Editing a minibinder against a ribonuclease P protein

A phenylalanine on one of the target's helices offers its ring to the binder, with tyrosines on nearby strands and several positively charged side chains also lining the site. The target is the protein component of ribonuclease P from a Clostridiaceae bacterium, and the binder is an 85-residue minibinder.

Target sequence: MKRTEMLCKNYEFERVFRKGNYYNSKYLTIYVRPRVDDRLLLGITVSKQVKGSVKRNLVKRWLREVYRSTEDDICSGYEIIMYGRLKPELMDYYKLANAWRKLIREANIYCPNVVEDSTDGPSI

Starting binder: QSLLGKFQLLANMAVDDEMAIELANTMTSMIEDNRVTPEDLRVARELAGDIQRFLDRKRGAGEFGPRQREQARALRRLEAAIAAA

Every structure and outcome here comes from prediction, and none from measurement. Each mutant is made from the running best and compared with it.

1. What happens on changing binder aspartate 16 to leucine? The mutant ranks far lower. This loop aspartate forms salt bridges with target Arg56 and Lys60, and with leucine the model finds no reliable placement for the binder. The likely cost is losing a negative charge beside two positive ones.

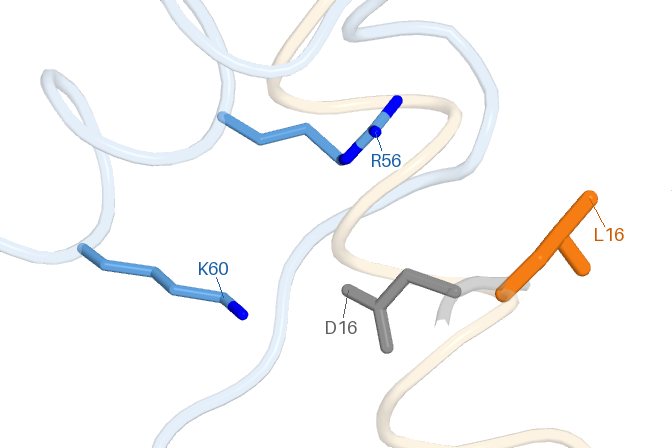
Aspartate 16 to leucine, overlaid on the earlier pose, with the old side chain gray, the new one orange, and target Arg56 and Lys60 blue. Here and below, any dashes link polar atoms that lie close in one sampled model; the text follows the consensus of the predictions, so the two can differ.

2. How does lysine 6 to isoleucine fare in the binder's first helix? The modelled interface deteriorates sharply. Lysine lies against target Tyr22 and hydrogen-bonds to the backbone of target Arg18. Isoleucine is shorter and its side chain cannot donate a hydrogen bond, which may be why the pose becomes uncertain.

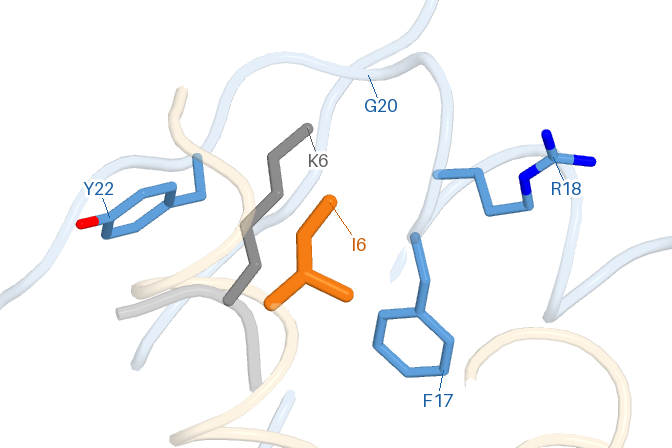
Lysine 6 to isoleucine, with target Phe17, Arg18, Gly20 and Tyr22.

3. What about lysine 6 to arginine with asparagine 12 to glycine? This mutant ranks far higher and becomes the running best, so both edits carry forward. Binder Arg6 keeps the lysine's contacts and adds hydrogen bonds to the backbone of target Phe17 and Gly20, as suits a guanidinium group with several donors. Binder Gly12, also in the first helix, gives up a side-chain hydrogen bond to target Tyr83 but keeps its backbone bonds to that tyrosine and to target Lys48. Binder Thr26 also gains contact with target Arg18. The gain cannot be assigned to either edit alone.

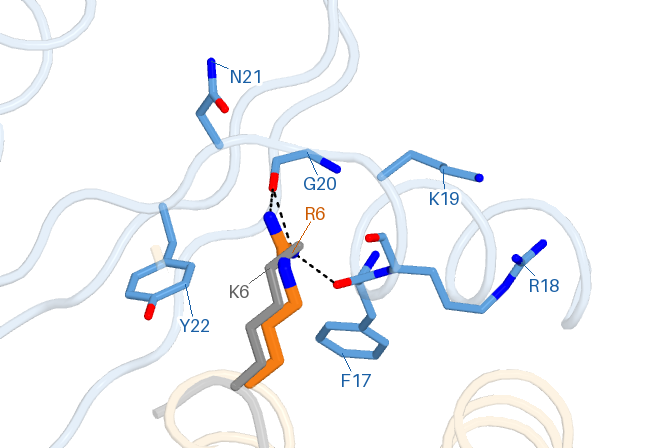
Lysine 6 to arginine, with the target stretch from Phe17 to Tyr22.

4. What follows from leucine 9 to arginine with alanine 14 to glutamate? The pair is expected to reduce affinity greatly. Binder Leu9, in the first helix, nestles among target Tyr22, Thr29 and Tyr83, while Ala14 in the following loop pairs its backbone with that of target Val46. The mutant has no dependable pose, perhaps because a charge now enters the tyrosine patch, though this comparison cannot separate the edits.

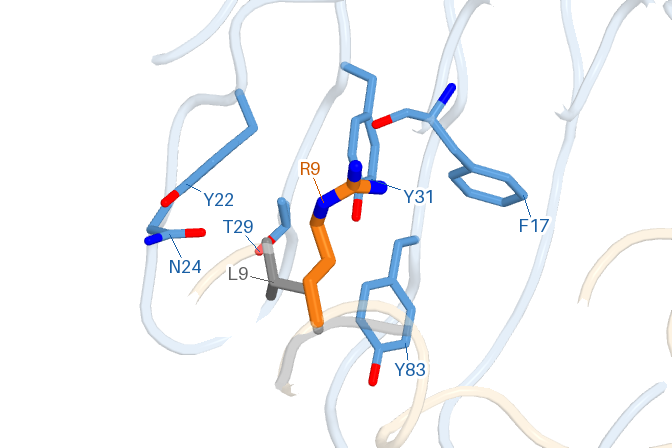
Leucine 9 to arginine, overlaid on the earlier pose, with target Tyr22, Thr29, Tyr31 and Tyr83.

5. How do glutamine 1 to phenylalanine and leucine 10 to isoleucine compare? Together they score far below the running best. At the binder's tip, phenylalanine still touches target Tyr22 but loses glutamine's hydrogen bond to that residue's backbone and its contact with target Asn21. Isoleucine meets target Phe17 as leucine does. Elsewhere, binder Arg6 loses its bond to target Arg18, and binder Ala14 gains contact with target Lys48. The lost polar contacts may contribute, as may isoleucine's poorer fit in helices.

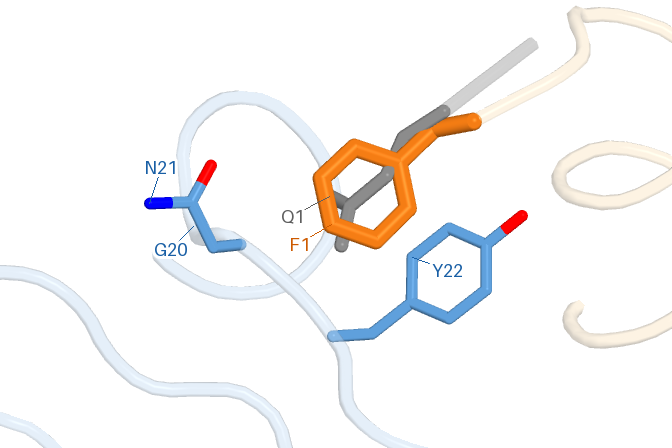
Glutamine 1 to phenylalanine, with target Gly20, Asn21 and Tyr22.

6. What does alanine 14 to glutamine do? By the model, the mutant is much less likely to bind. The backbone bond to target Val46 survives, but the side chain leaves that valine for target Arg56. Salt bridges from binder Asp16 to target Lys60 and from binder Glu46 to target Lys48 disappear, suggesting that the longer, neutral side chain disturbs charge pairs without supplying its own.

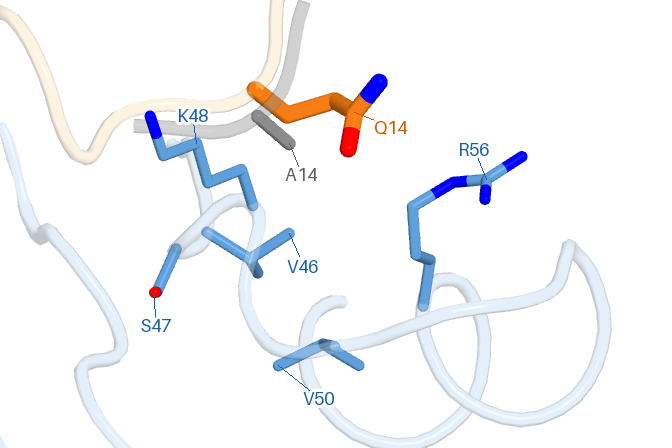
Alanine 14 to glutamine, with target Val46, Lys48 and Arg56.

7. Where do glycine 12 to aspartate and methionine 13 to isoleucine leave the design? It ranks far lower, and its placement is uncertain. Binder Met13 reaches from the loop to target Phe17, Tyr31, Thr45 and Tyr83. Branched isoleucine may fit there less well than flexible methionine, and aspartate adds charge where the binder's backbone meets target Lys48 and Tyr83. Either could be responsible.

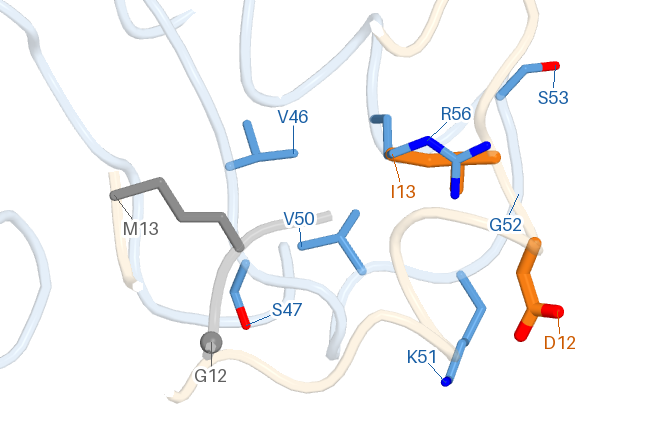
Methionine 13 to isoleucine and glycine 12 to aspartate, overlaid on the earlier pose, with target Val46, Ser47, Val50 and Arg56.

8. And if methionine 13 to isoleucine comes with leucine 9 to glutamine? The modelled interface deteriorates greatly. Both positions leave the aromatic patch: binder Gln9 only grazes target Tyr78, and binder Ile13 brushes target Pro34. Binder Met19 also loses target Phe17, and binder Arg6 its bond to target Arg18. Altering both hydrophobic anchors appears to dislodge the binder.

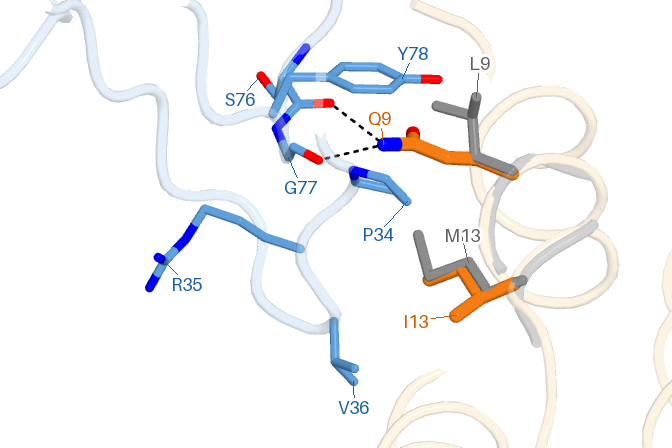
Methionine 13 to isoleucine and leucine 9 to glutamine, with the old binder overlaid on the new pose beside target Pro34, Val36 and Tyr78.

9. What comes of glycine 12 to aspartate with arginine 57 to glutamate? The mutant scores far below the running best, without a settled pose. Binder Arg57, in the third helix, has no lasting target contact, whereas Gly12 bonds through its backbone to target Lys48 and Tyr83. Suspicion therefore falls on the aspartate, although the other edit could affect the binder's own fold.

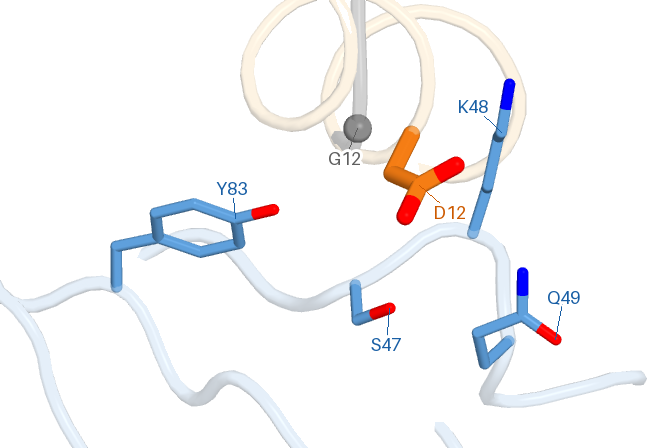
Glycine 12 to aspartate, overlaid on the earlier pose, with target Ser47, Lys48, Gln49 and Tyr83.

10. What is the effect of methionine 13 to arginine? A large reduction in affinity is expected, and the model cannot place the binder with confidence. Arginine is long and flexible too, but its charge is probably costly to bury in methionine's place among target Phe17, Tyr31, Thr45 and Tyr83.

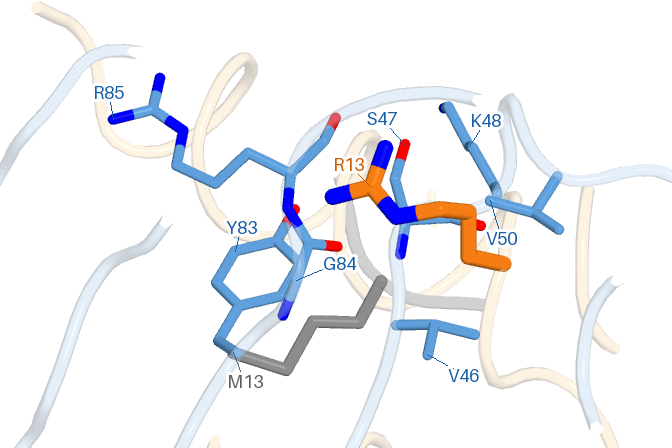
Methionine 13 to arginine, overlaid on the earlier pose, with target Val46, Lys48, Tyr83 and Arg85.

11. How does methionine 30 to arginine fare in the binder's second helix? It ranks far lower. Methionine rests against target Arg18, so the edit would bring two positive charges together. Their repulsion could explain why no reliable pose emerges.

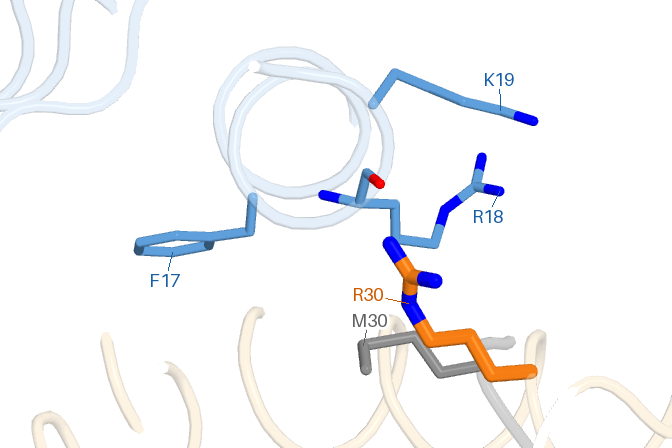
Methionine 30 to arginine, overlaid on the earlier pose, with target Phe17, Arg18 and Lys19.

12. What about glutamate 18 to tryptophan in the binder's loop? Binding becomes far less likely, by the model, and the pose is left in doubt. Glutamate forms a salt bridge with target Lys60, which tryptophan cannot do. The lost charge, the added bulk or both may be to blame.

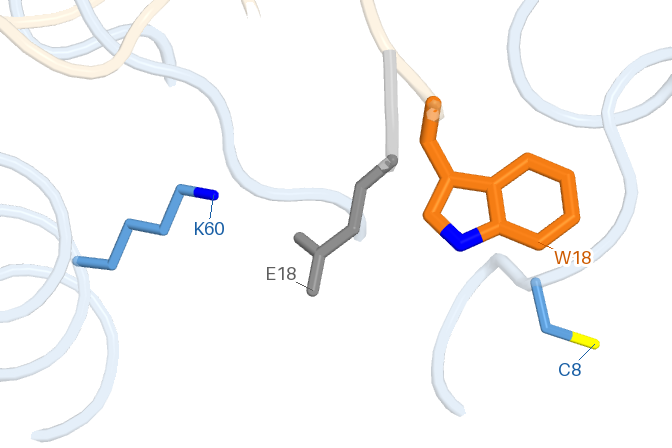
Glutamate 18 to tryptophan, overlaid on the earlier pose, with target Cys8 and Lys60.

13. What happens with leucine 10 to methionine and alanine 14 to proline? The modelled interface deteriorates severely, leaving no trustworthy pose. In the running best, Leu10 covers target Phe17 and binder Ala14 pairs with the backbone of target Val46. Proline lacks an amide hydrogen and restricts the chain, so it may break that pairing, but methionine's share is unknown.

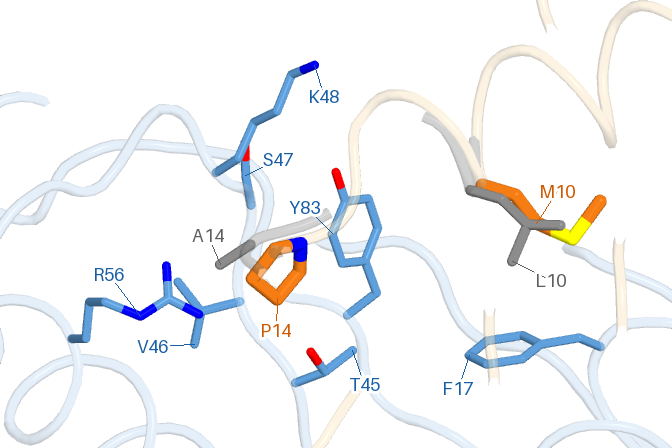
Alanine 14 to proline and leucine 10 to methionine, with target Phe17, Thr45, Val46 and Tyr83.

14. What does leucine 9 to arginine do alone? It scores far below the running best, and the binder's position is unresolved. This edit thus needs no help from the glutamate of mutant 4 to do harm. Target Tyr22, Thr29 and Tyr83, which surround the leucine, seem to prefer a nonpolar partner.

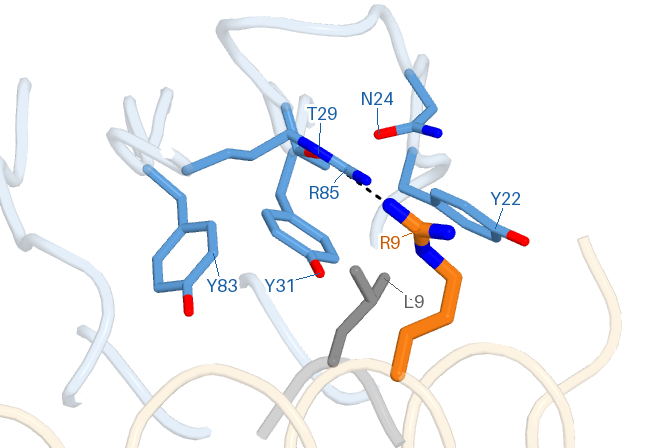
Leucine 9 to arginine, with target Tyr22, Thr29, Tyr83 and Arg85.

15. How does the design respond to glutamate 22 to proline? The modelled interface improves, and this mutant becomes the running best. Early in the second helix, proline touches target Asn10 and Phe13 just as glutamate does. New contacts appear elsewhere: binder Ala14, Glu18 and Leu23 meet target Arg56, Phe13 and Phe17, respectively. Target Arg18 loses its backbone bond from binder Arg6 and its contact with binder Met30. A rigid, nonpolar ring may seat this end of the helix better against the target's phenylalanines.

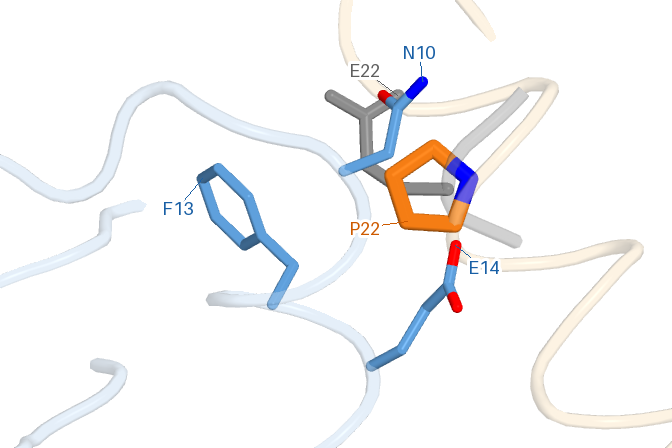
Glutamate 22 to proline, with target Asn10, Phe13 and Glu14.

16. What follows from serine 2 to valine with leucine 9 to tryptophan? The mutant ranks lower. Serine, near the binder's tip, only skims target Tyr22, and valine makes no consistent contact. Tryptophan keeps target Tyr22 and Tyr83 but trades Thr29 for Asn24 and Arg85, while binder Met19 gains target Thr45. The large ring may fit less snugly than leucine, though its effect is not isolated.

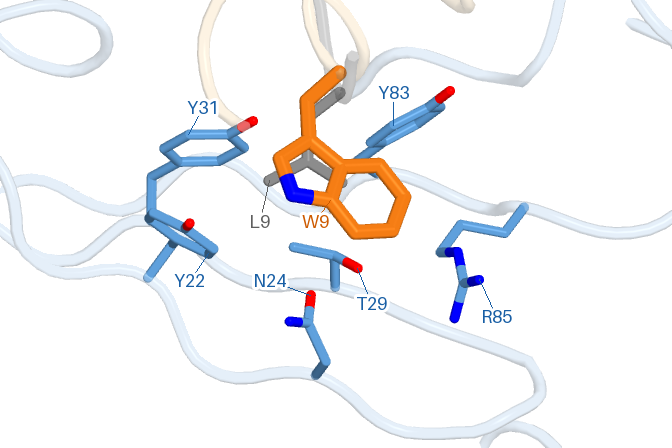
Leucine 9 to tryptophan, with target Tyr22, Asn24, Thr29, Tyr83 and Arg85.

17. What do glycine 5 to glutamate and alanine 14 to glutamate bring? The ranking is about level, and neither edit is kept. In the first helix, where glycine hardly reaches target Tyr22, glutamate hydrogen-bonds to it and to target Asn24. Binder Glu14 keeps alanine's contacts and adds a salt bridge to target Arg56, which glutamine cannot form. Binder Leu9 loses target Thr29, but the contacts do not clearly explain why the new bonds yield no gain.

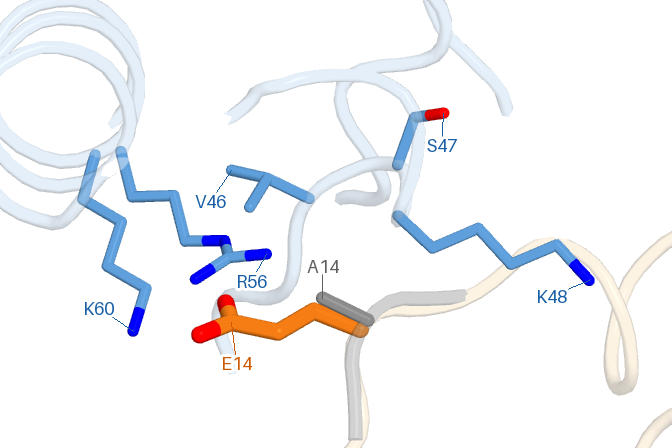
Alanine 14 to glutamate, with target Val46, Arg56 and Lys60.

18. How do glutamate 46 to serine and glutamine 52 to arginine fare in the binder's third helix? The mutant scores about the same, so the running best stands. Serine gives up a salt bridge and only grazes target Lys48, and neither residue at binder position 52 holds a target contact. The bridge seems dispensable, perhaps because binder Asp50 also pairs with that lysine.

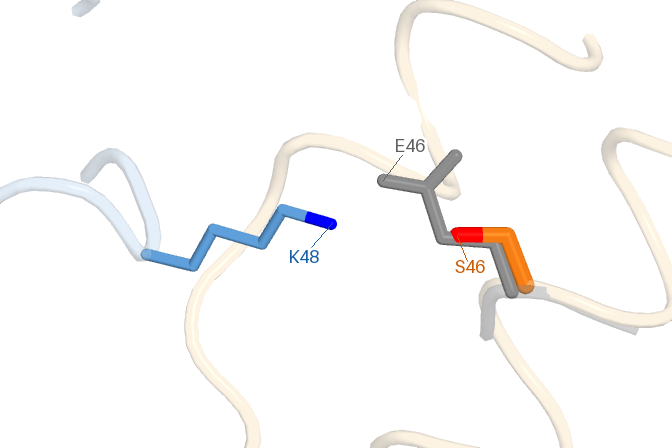
Glutamate 46 to serine, with target Lys48.

The best design overall is mutant 15, which ranks far higher than the start and has a confidently predicted interface. It carries lysine 6 to arginine, asparagine 12 to glycine and glutamate 22 to proline.

Final binder: QSLLGRFQLLAGMAVDDEMAIPLANTMTSMIEDNRVTPEDLRVARELAGDIQRFLDRKRGAGEFGPRQREQARALRRLEAAIAAA

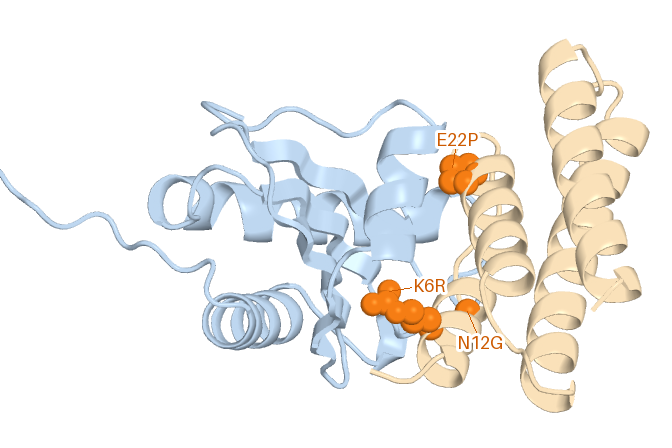
The whole final complex, with the target pale blue, the binder pale orange, and side chains that differ from the start as orange spheres.

What does this target want from a binder? The predictions favor nonpolar side chains over its aromatic patch, especially binder Leu9 against target Tyr22 and Tyr83, and binder Met13 against target Phe17, Tyr31 and Tyr83. Binder Leu10, Met19, Pro22 and Leu23 extend that cover across the target's phenylalanines. Around this core, the favored design hydrogen-bonds to the target's backbone through Gln1, Arg6 and the main chain of Gly12 and Ala14. Acidic residues answer the target's positive charges, with binder Asp16, Asp33 and Asp50 facing target Lys60, Arg18 and Lys48, respectively.

The predictions argue against arginine at binder positions 9, 13 and 30, isoleucine at 6, glutamine at 14, and hydrophobic replacements for Asp16 or Glu18. Aspartate at 12, isoleucine at 13 and proline at 14 are also suspect, though each appears only alongside another edit.